# Editing a minibinder against a Nocardia IrrE-like protein

The target was the IrrE N-terminal-like domain-containing protein from Nocardia.

Target sequence: MNRQVRAAVDESRLQAILDGIALTPPWTVGEFTTYMSGRLGKQIVLDPWRVHVPSASRCGALWVTEQELVVKYDPARSIRGQRQEIMHEMGHVLLEHRGDDHFEVTDSLLAEGLDVRRVREIMHRRHFDSIAEQEAEWLGTHLAGLSRGRPDDLHGAGHRAASLIELMWR

Starting binder: MKKVKFLDPSSGLKQIEMIEEKVAEYKKEGRLDELEEILKEMYSDSPLIKKFFLKVFENYVNQ

All structures and binding outcomes here are computational predictions, not measurements.

## 1. L7S

Binder L7, in the loop after the strand, made a backbone hydrogen bond with target L62 and lay against L62, V64, E96 and H102. With serine there, the mutant was level by the score with the parent, meaning the best design so far, and was not kept.

S7 held on to L62 alone, while binder K5 gained packing against target V64. The surviving backbone bond may have mattered more than the leucine side chain.

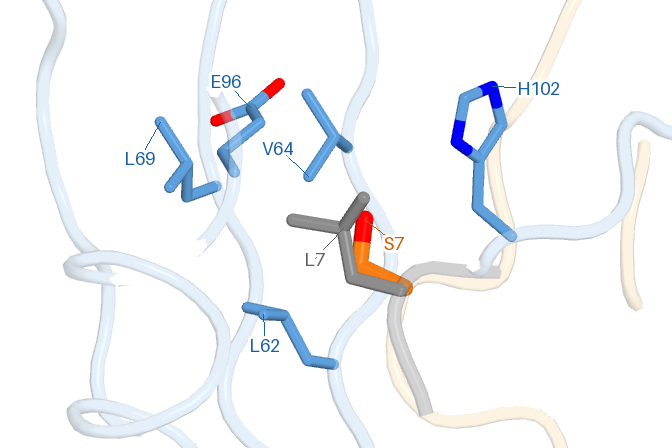
L7S beside target L62, V64, E96 and H102, with the old side chain in gray, the new one in orange and target residues in blue. Only one of the repeated predictions is pictured each time, with dashes for its possible hydrogen bonds; the text counts only contacts that most of the models share.

## 2. K2I and D8S

Both edits fell in binder loops. K2 touched target E66, while D8 hydrogen-bonded to target H92 near the acidic E89 and E133. The modelled interaction was essentially unchanged, and the parent stayed.

I2 formed a backbone hydrogen bond with target D107, and S8 hydrogen-bonded to H92 and E133. Removing a negative charge from acidic surroundings should ease repulsion, so the contacts did not explain the lack of gain.

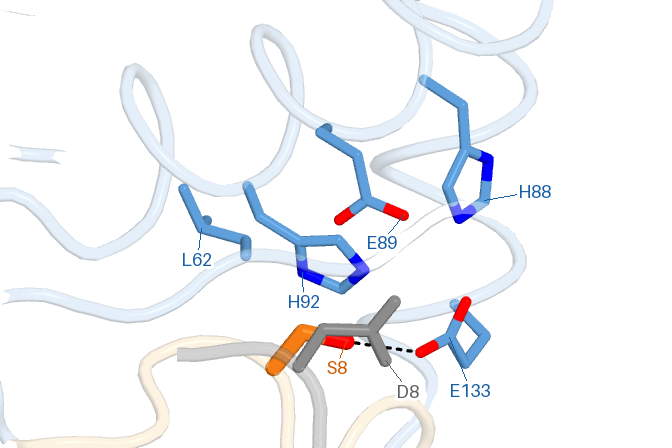
D8S among target H88, E89, H92 and E133.

## 3. K3L and K51R

On the binder's strand, K3 formed a salt bridge with target E104; in helix 3, K51 rested on target L110. This mutant was neither superior nor inferior by the score and was set aside.

L3 still touched E104 but could not pair with its charge, while R51 added a salt bridge to target D107. The loss and gain may have cancelled.

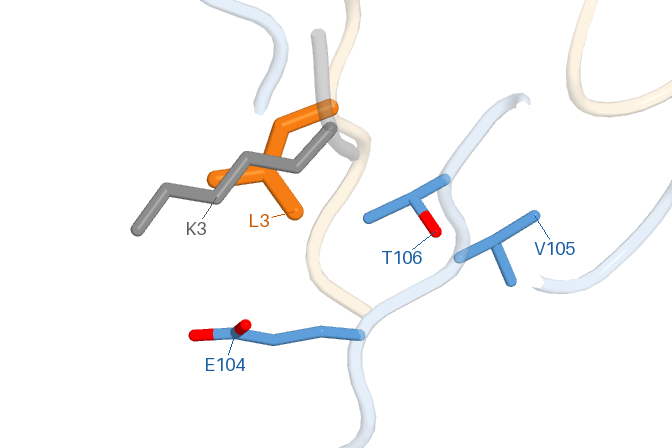
K3L next to target E104, V105 and T106.

## 4. S10G and D45G

Binder S10, in helix 1, touched target H127. Loop residue D45 formed a salt bridge with target R50 but also sat near the like-charged D47. The modelled interaction held steady, so the parent remained.

Both glycines only grazed the target. Perhaps neither side chain had contributed much, with attraction and repulsion roughly balanced at position 45.

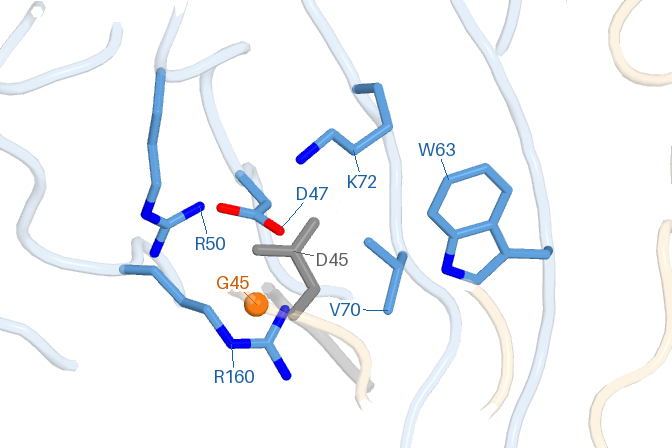
D45G near target D47, R50 and R160.

## 5. E17D and F52W

E17, in binder helix 1, paired with the charge of target R120. F52, in helix 3, sat in a hydrophobic patch of target F103, V105, L110, L114 and V119. The mutant was inferior by the score and was dropped.

Both new residues kept their partners, although binder L7 lost target E96 and P9 lost M123. Tryptophan's bulk may have nudged the binder, but the contacts offered no clear cause.

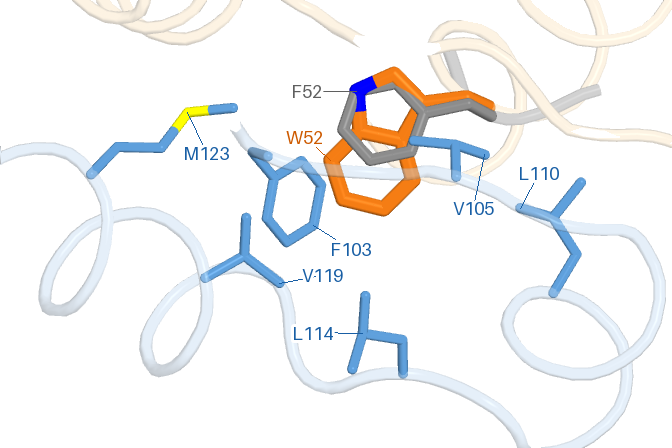
F52W amid target F103, V105, L110, L114 and V119.

## 6. K5Y and V56N

Binder strand residue K5 bonded to the backbone of target V64 and touched H102 and E104. V56, in helix 3, leaned on target V116. The modelled interaction got weaker, and neither edit was kept.

Y5 preserved the lysine's contacts, whereas N56 scarcely reached V116. A polar amide is a poor partner for valine, making V56N a plausible cause, though it was not tested alone.

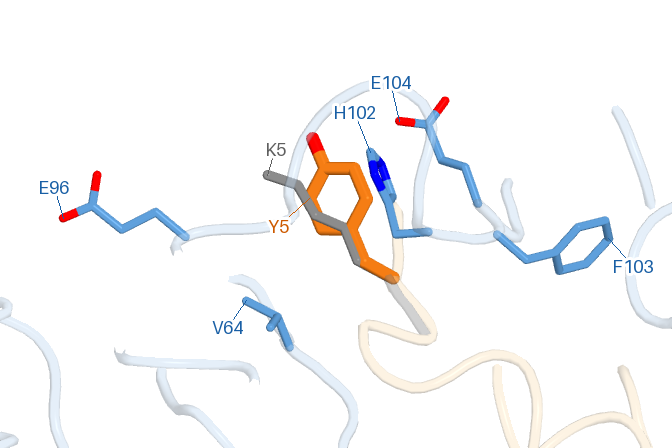
K5Y alongside target V64, H102 and E104.

## 7. F6I and K51E

F6, on the binder's strand, shared a backbone hydrogen bond with target F103 and touched W63, F103, V105 and M123. K51 lay against target L110. The mutant proved superior by the score and became the parent.

I6 kept the backbone bond and contact with F103 and V105, and E51 stayed on L110. Binder K2 gained hydrogen bonds to target D107, and V4 reached T65. Beta-branched isoleucine favors strands and may have improved the pairing, though the edits were not separated here.

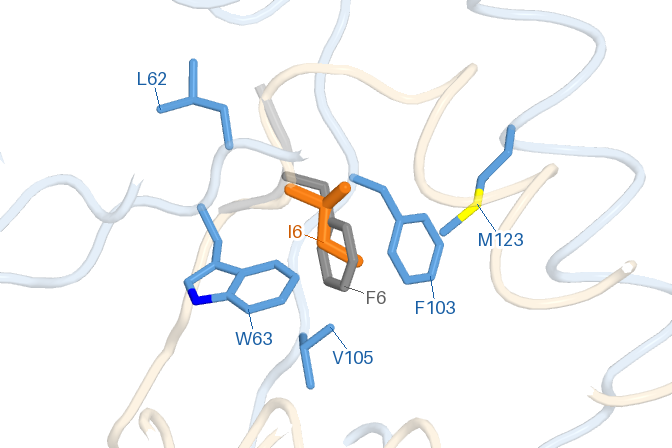
F6I with target W63, F103, V105 and M123.

## 8. K5R and F52K

Binder K5 lay along target V64, H102 and E104, while F52 occupied the hydrophobic patch and now also touched target M123. With both replaced, the modelled interaction got much weaker, and the mutant was discarded.

The binder shifted, losing its K2 bonds to target D107. R5 kept the V64 backbone bond and met target D100, but K52 retained only F103. Placing a charge among nonpolar side chains was probably costly, although R5 may have contributed.

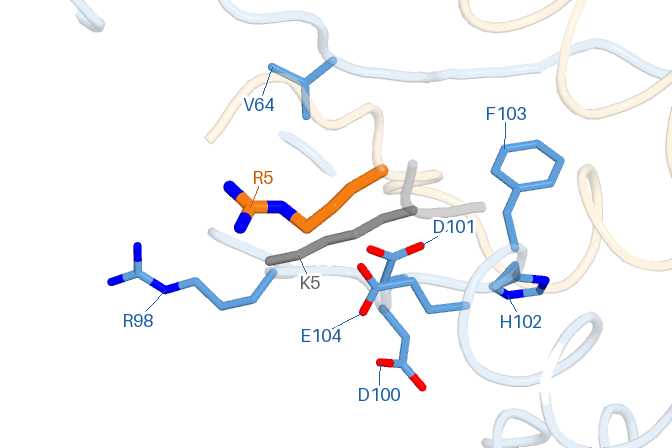
K5R near target V64, D100, H102 and E104.

## 9. F52Y and Y60R

In binder helix 3, F52 filled the hydrophobic patch, and Y60 touched target V116 and hydrogen-bonded to R120. By the score, this mutant was far inferior, leaving the parent in place.

Y52 lost target F103, L110 and M123, and R60 found no lasting partner. The patch may tolerate a hydroxyl poorly, and target R120 may have repelled the arginine. Either or both could account for the drop.

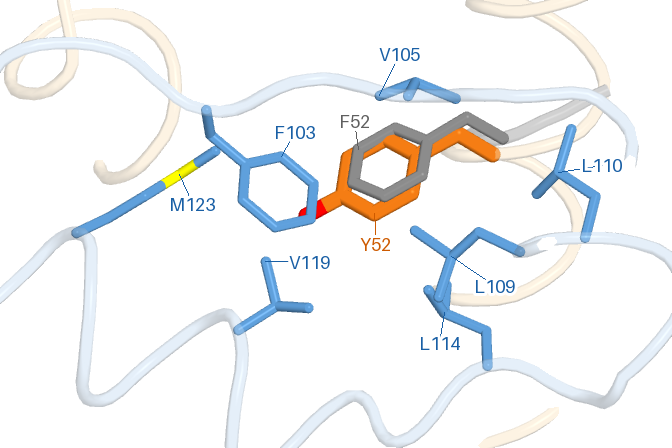
F52Y among target F103, V105, L110, L114, V119 and M123.

## 10. I6F and D8S

Binder I6, against target F103 and V105, reverted to phenylalanine, and D8, against target E89 and H92, became serine. A weaker modelled interaction followed, so the parent stood.

F6 regained target W63 and M123, while binder F52 lost M123 and S8 touched only H92. Since D8S had been part of a neutral pair earlier, the result suggested that isoleucine suited position 6 better, despite touching less of the target.

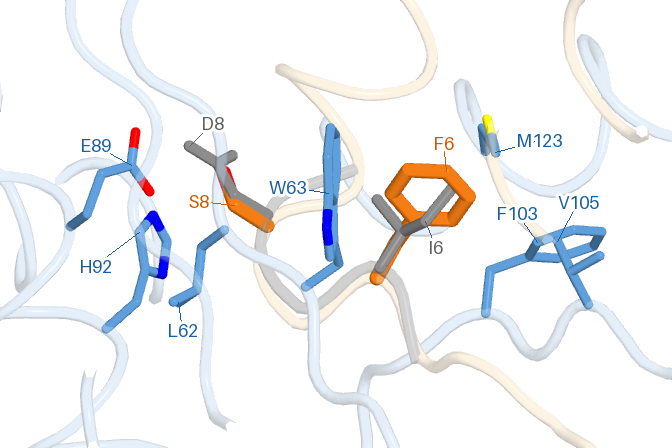
I6F and D8S with target W63, E89, H92, F103, V105 and M123.

## 11. I6E

Glutamate replaced binder I6, which bonded to the backbone of target F103 and nestled against F103 and V105. The mutant was far inferior by the score and was not kept.

E6 took over K5's former place at target V64, H102 and E104, close to the negative charge of E104. Binder K5 now paired with target V105, and L7 with F103. The strand had apparently slipped by a residue, perhaps to keep the charge out of a hydrophobic site.

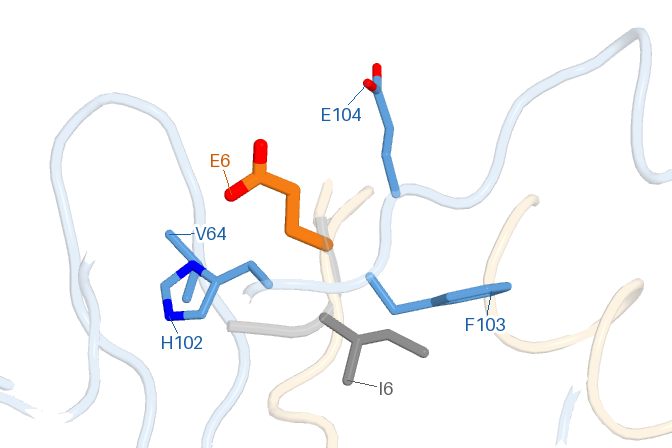
I6E near target V64, H102, F103 and E104, with the old binder laid onto the new pose.

## 12. I38F

I38, in binder helix 2, touched target V51. Phenylalanine left the modelled interaction about as strong as before and was not carried forward.

F38 also touched just V51, so the larger ring seemed to fit without finding anything new.

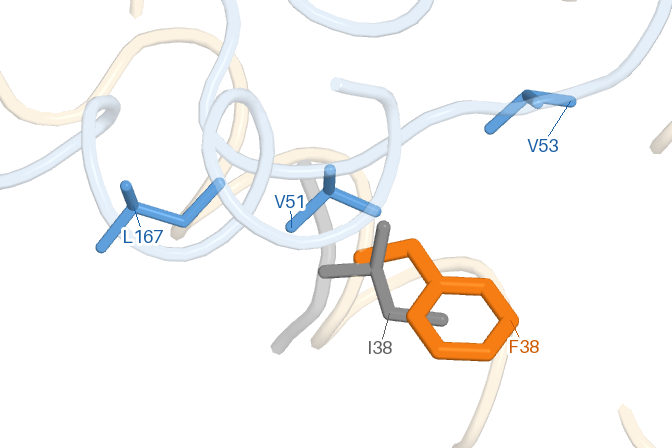
I38F beside target V51, V53 and L167.

## 13. L7K and I38W

In the parent, binder L7 bonded to the backbone of target L62 and touched L62, V64 and H92, while I38 met target V51. The modelled interaction got stronger, and both edits passed into the new parent.

K7 kept the backbone bond and added a salt bridge to target D101. W38 spanned target V51 and P54. Each reached a partner that the earlier serine or phenylalanine had not, so either might have supplied the gain.

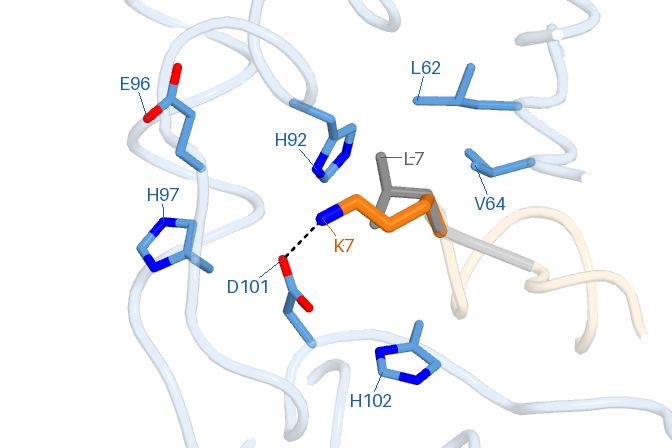
L7K among target L62, V64, H92 and D101.

## 14. P9L

P9, at the start of binder helix 1, rested on target M123 and R126. The leucine mutant was superior by the score and took over as the parent.

L9 kept those partners and extended to target D101, H102, F103 and H127. Filling this recess probably outweighed the contacts lost nearby, those of binder S10 with target H127 and E133 and of binder L13 with R120.

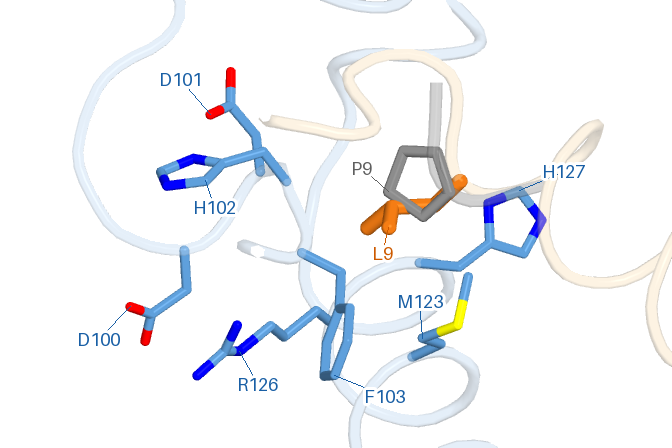
P9L with target D101, H102, F103, M123, R126 and H127.

## 15. L9A and S11A

Alanines replaced binder L9, in the recess between target F103 and H127, and its helix 1 neighbor S11, which touched target A61 and hydrogen-bonded to the G60 backbone. The modelled interaction weakened, and the parent was retained.

A9 merely brushed the recess, and A11 kept A61 but lost the hydrogen bond. This fitted the idea that position 9 benefits from bulk, though the missing hydroxyl may also have mattered.

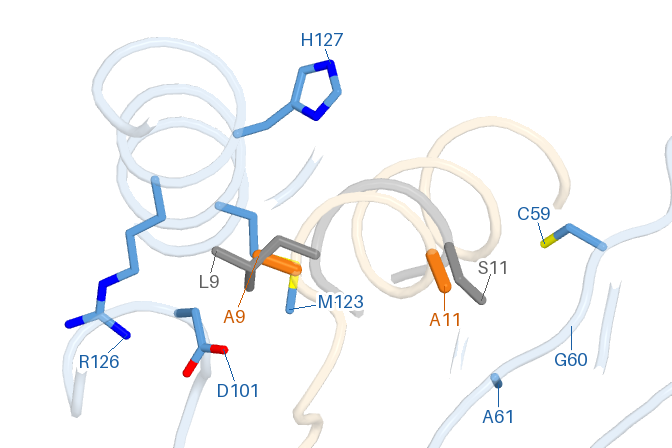
L9A and S11A near target G60, A61, D101, M123 and R126.

## 16. Y43E

Y43, at the end of binder helix 2, lay against target W49 and W63. Glutamate made the mutant far inferior by the score, and it was dropped.

The binder could no longer be placed reliably, so no new contacts could be read. A small, charged side chain was probably a poor substitute for an aromatic ring against these tryptophans.

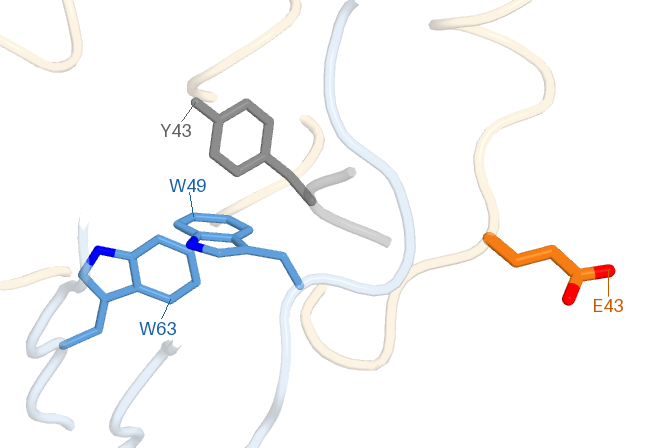
Y43E beside target W49 and W63, with the mutant laid onto the parent's pose.

## 17. S11Y and I16Q

In binder helix 1, S11 sat close to target G60 and A61, and I16 leaned on target R120 and M123. The modelled interaction became much weaker, and neither edit was adopted.

The prediction gave no trustworthy arrangement of the complex. Tyrosine may have crowded the target's backbone, or glutamine may have spoiled nonpolar packing, but the effects could not be separated.

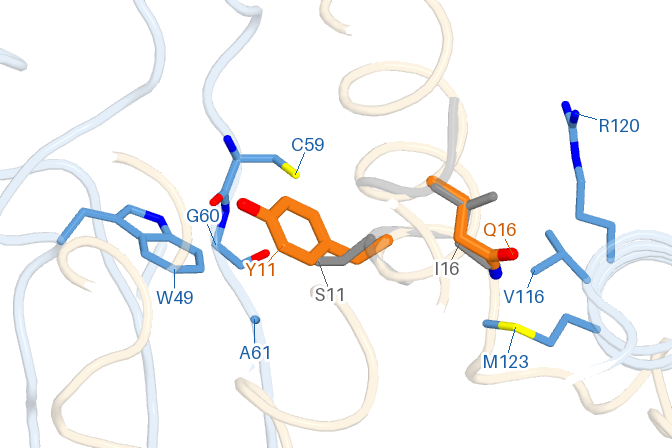
S11Y and I16Q near target G60, A61, R120 and M123, with the mutant laid onto the parent's pose.

## The final design

The best design was mutant 14, carrying F6I, L7K, P9L, I38W and K51E. It was far superior to the start by the score, and its interface was predicted with confidence.

Final binder: MKKVKIKDLSSGLKQIEMIEEKVAEYKKEGRLDELEEWLKEMYSDSPLIKEFFLKVFENYVNQ

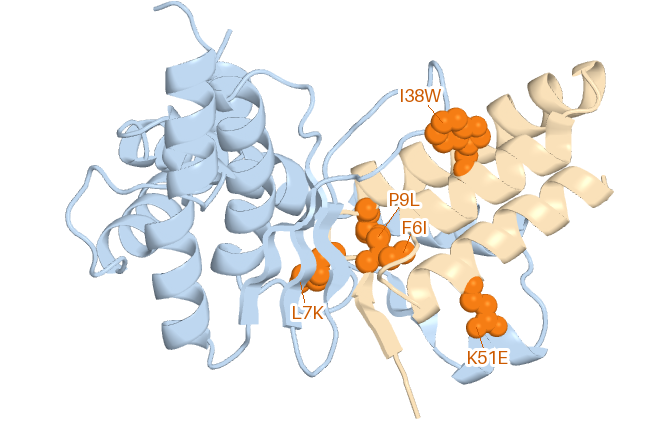
The final complex, with the target in pale blue, the binder in pale orange and side chains that differ from the start as orange spheres.

## What this target wants from a binder

The predictions favored a strand and flanking loops, spanning binder positions 2 to 7, whose backbone paired with target D107, V105, F103, V64 and L62. Isoleucine appeared to suit position 6 best. The clearest single gain came from leucine at position 9, reaching between target F103, M123 and H127.

They also favored aromatic anchors: binder Y43 against target W49 and W63, and F52 in the patch around target V105 and L110. The best design kept a small hydrogen-bonding serine at 11, nonpolar residues at 16 and 56, and tyrosine at 60 beside target R120. Lysine at 7, facing target D101, and tryptophan at 38, over V51 and P54, helped when introduced together. Binder positions 2, 3, 10 and 45 tolerated the edits tried.

Above all, the predictions argued against charge at hydrophobic sites, as I6E and Y43E showed. Every mutant that replaced F52 also fell behind, although each carried a second edit.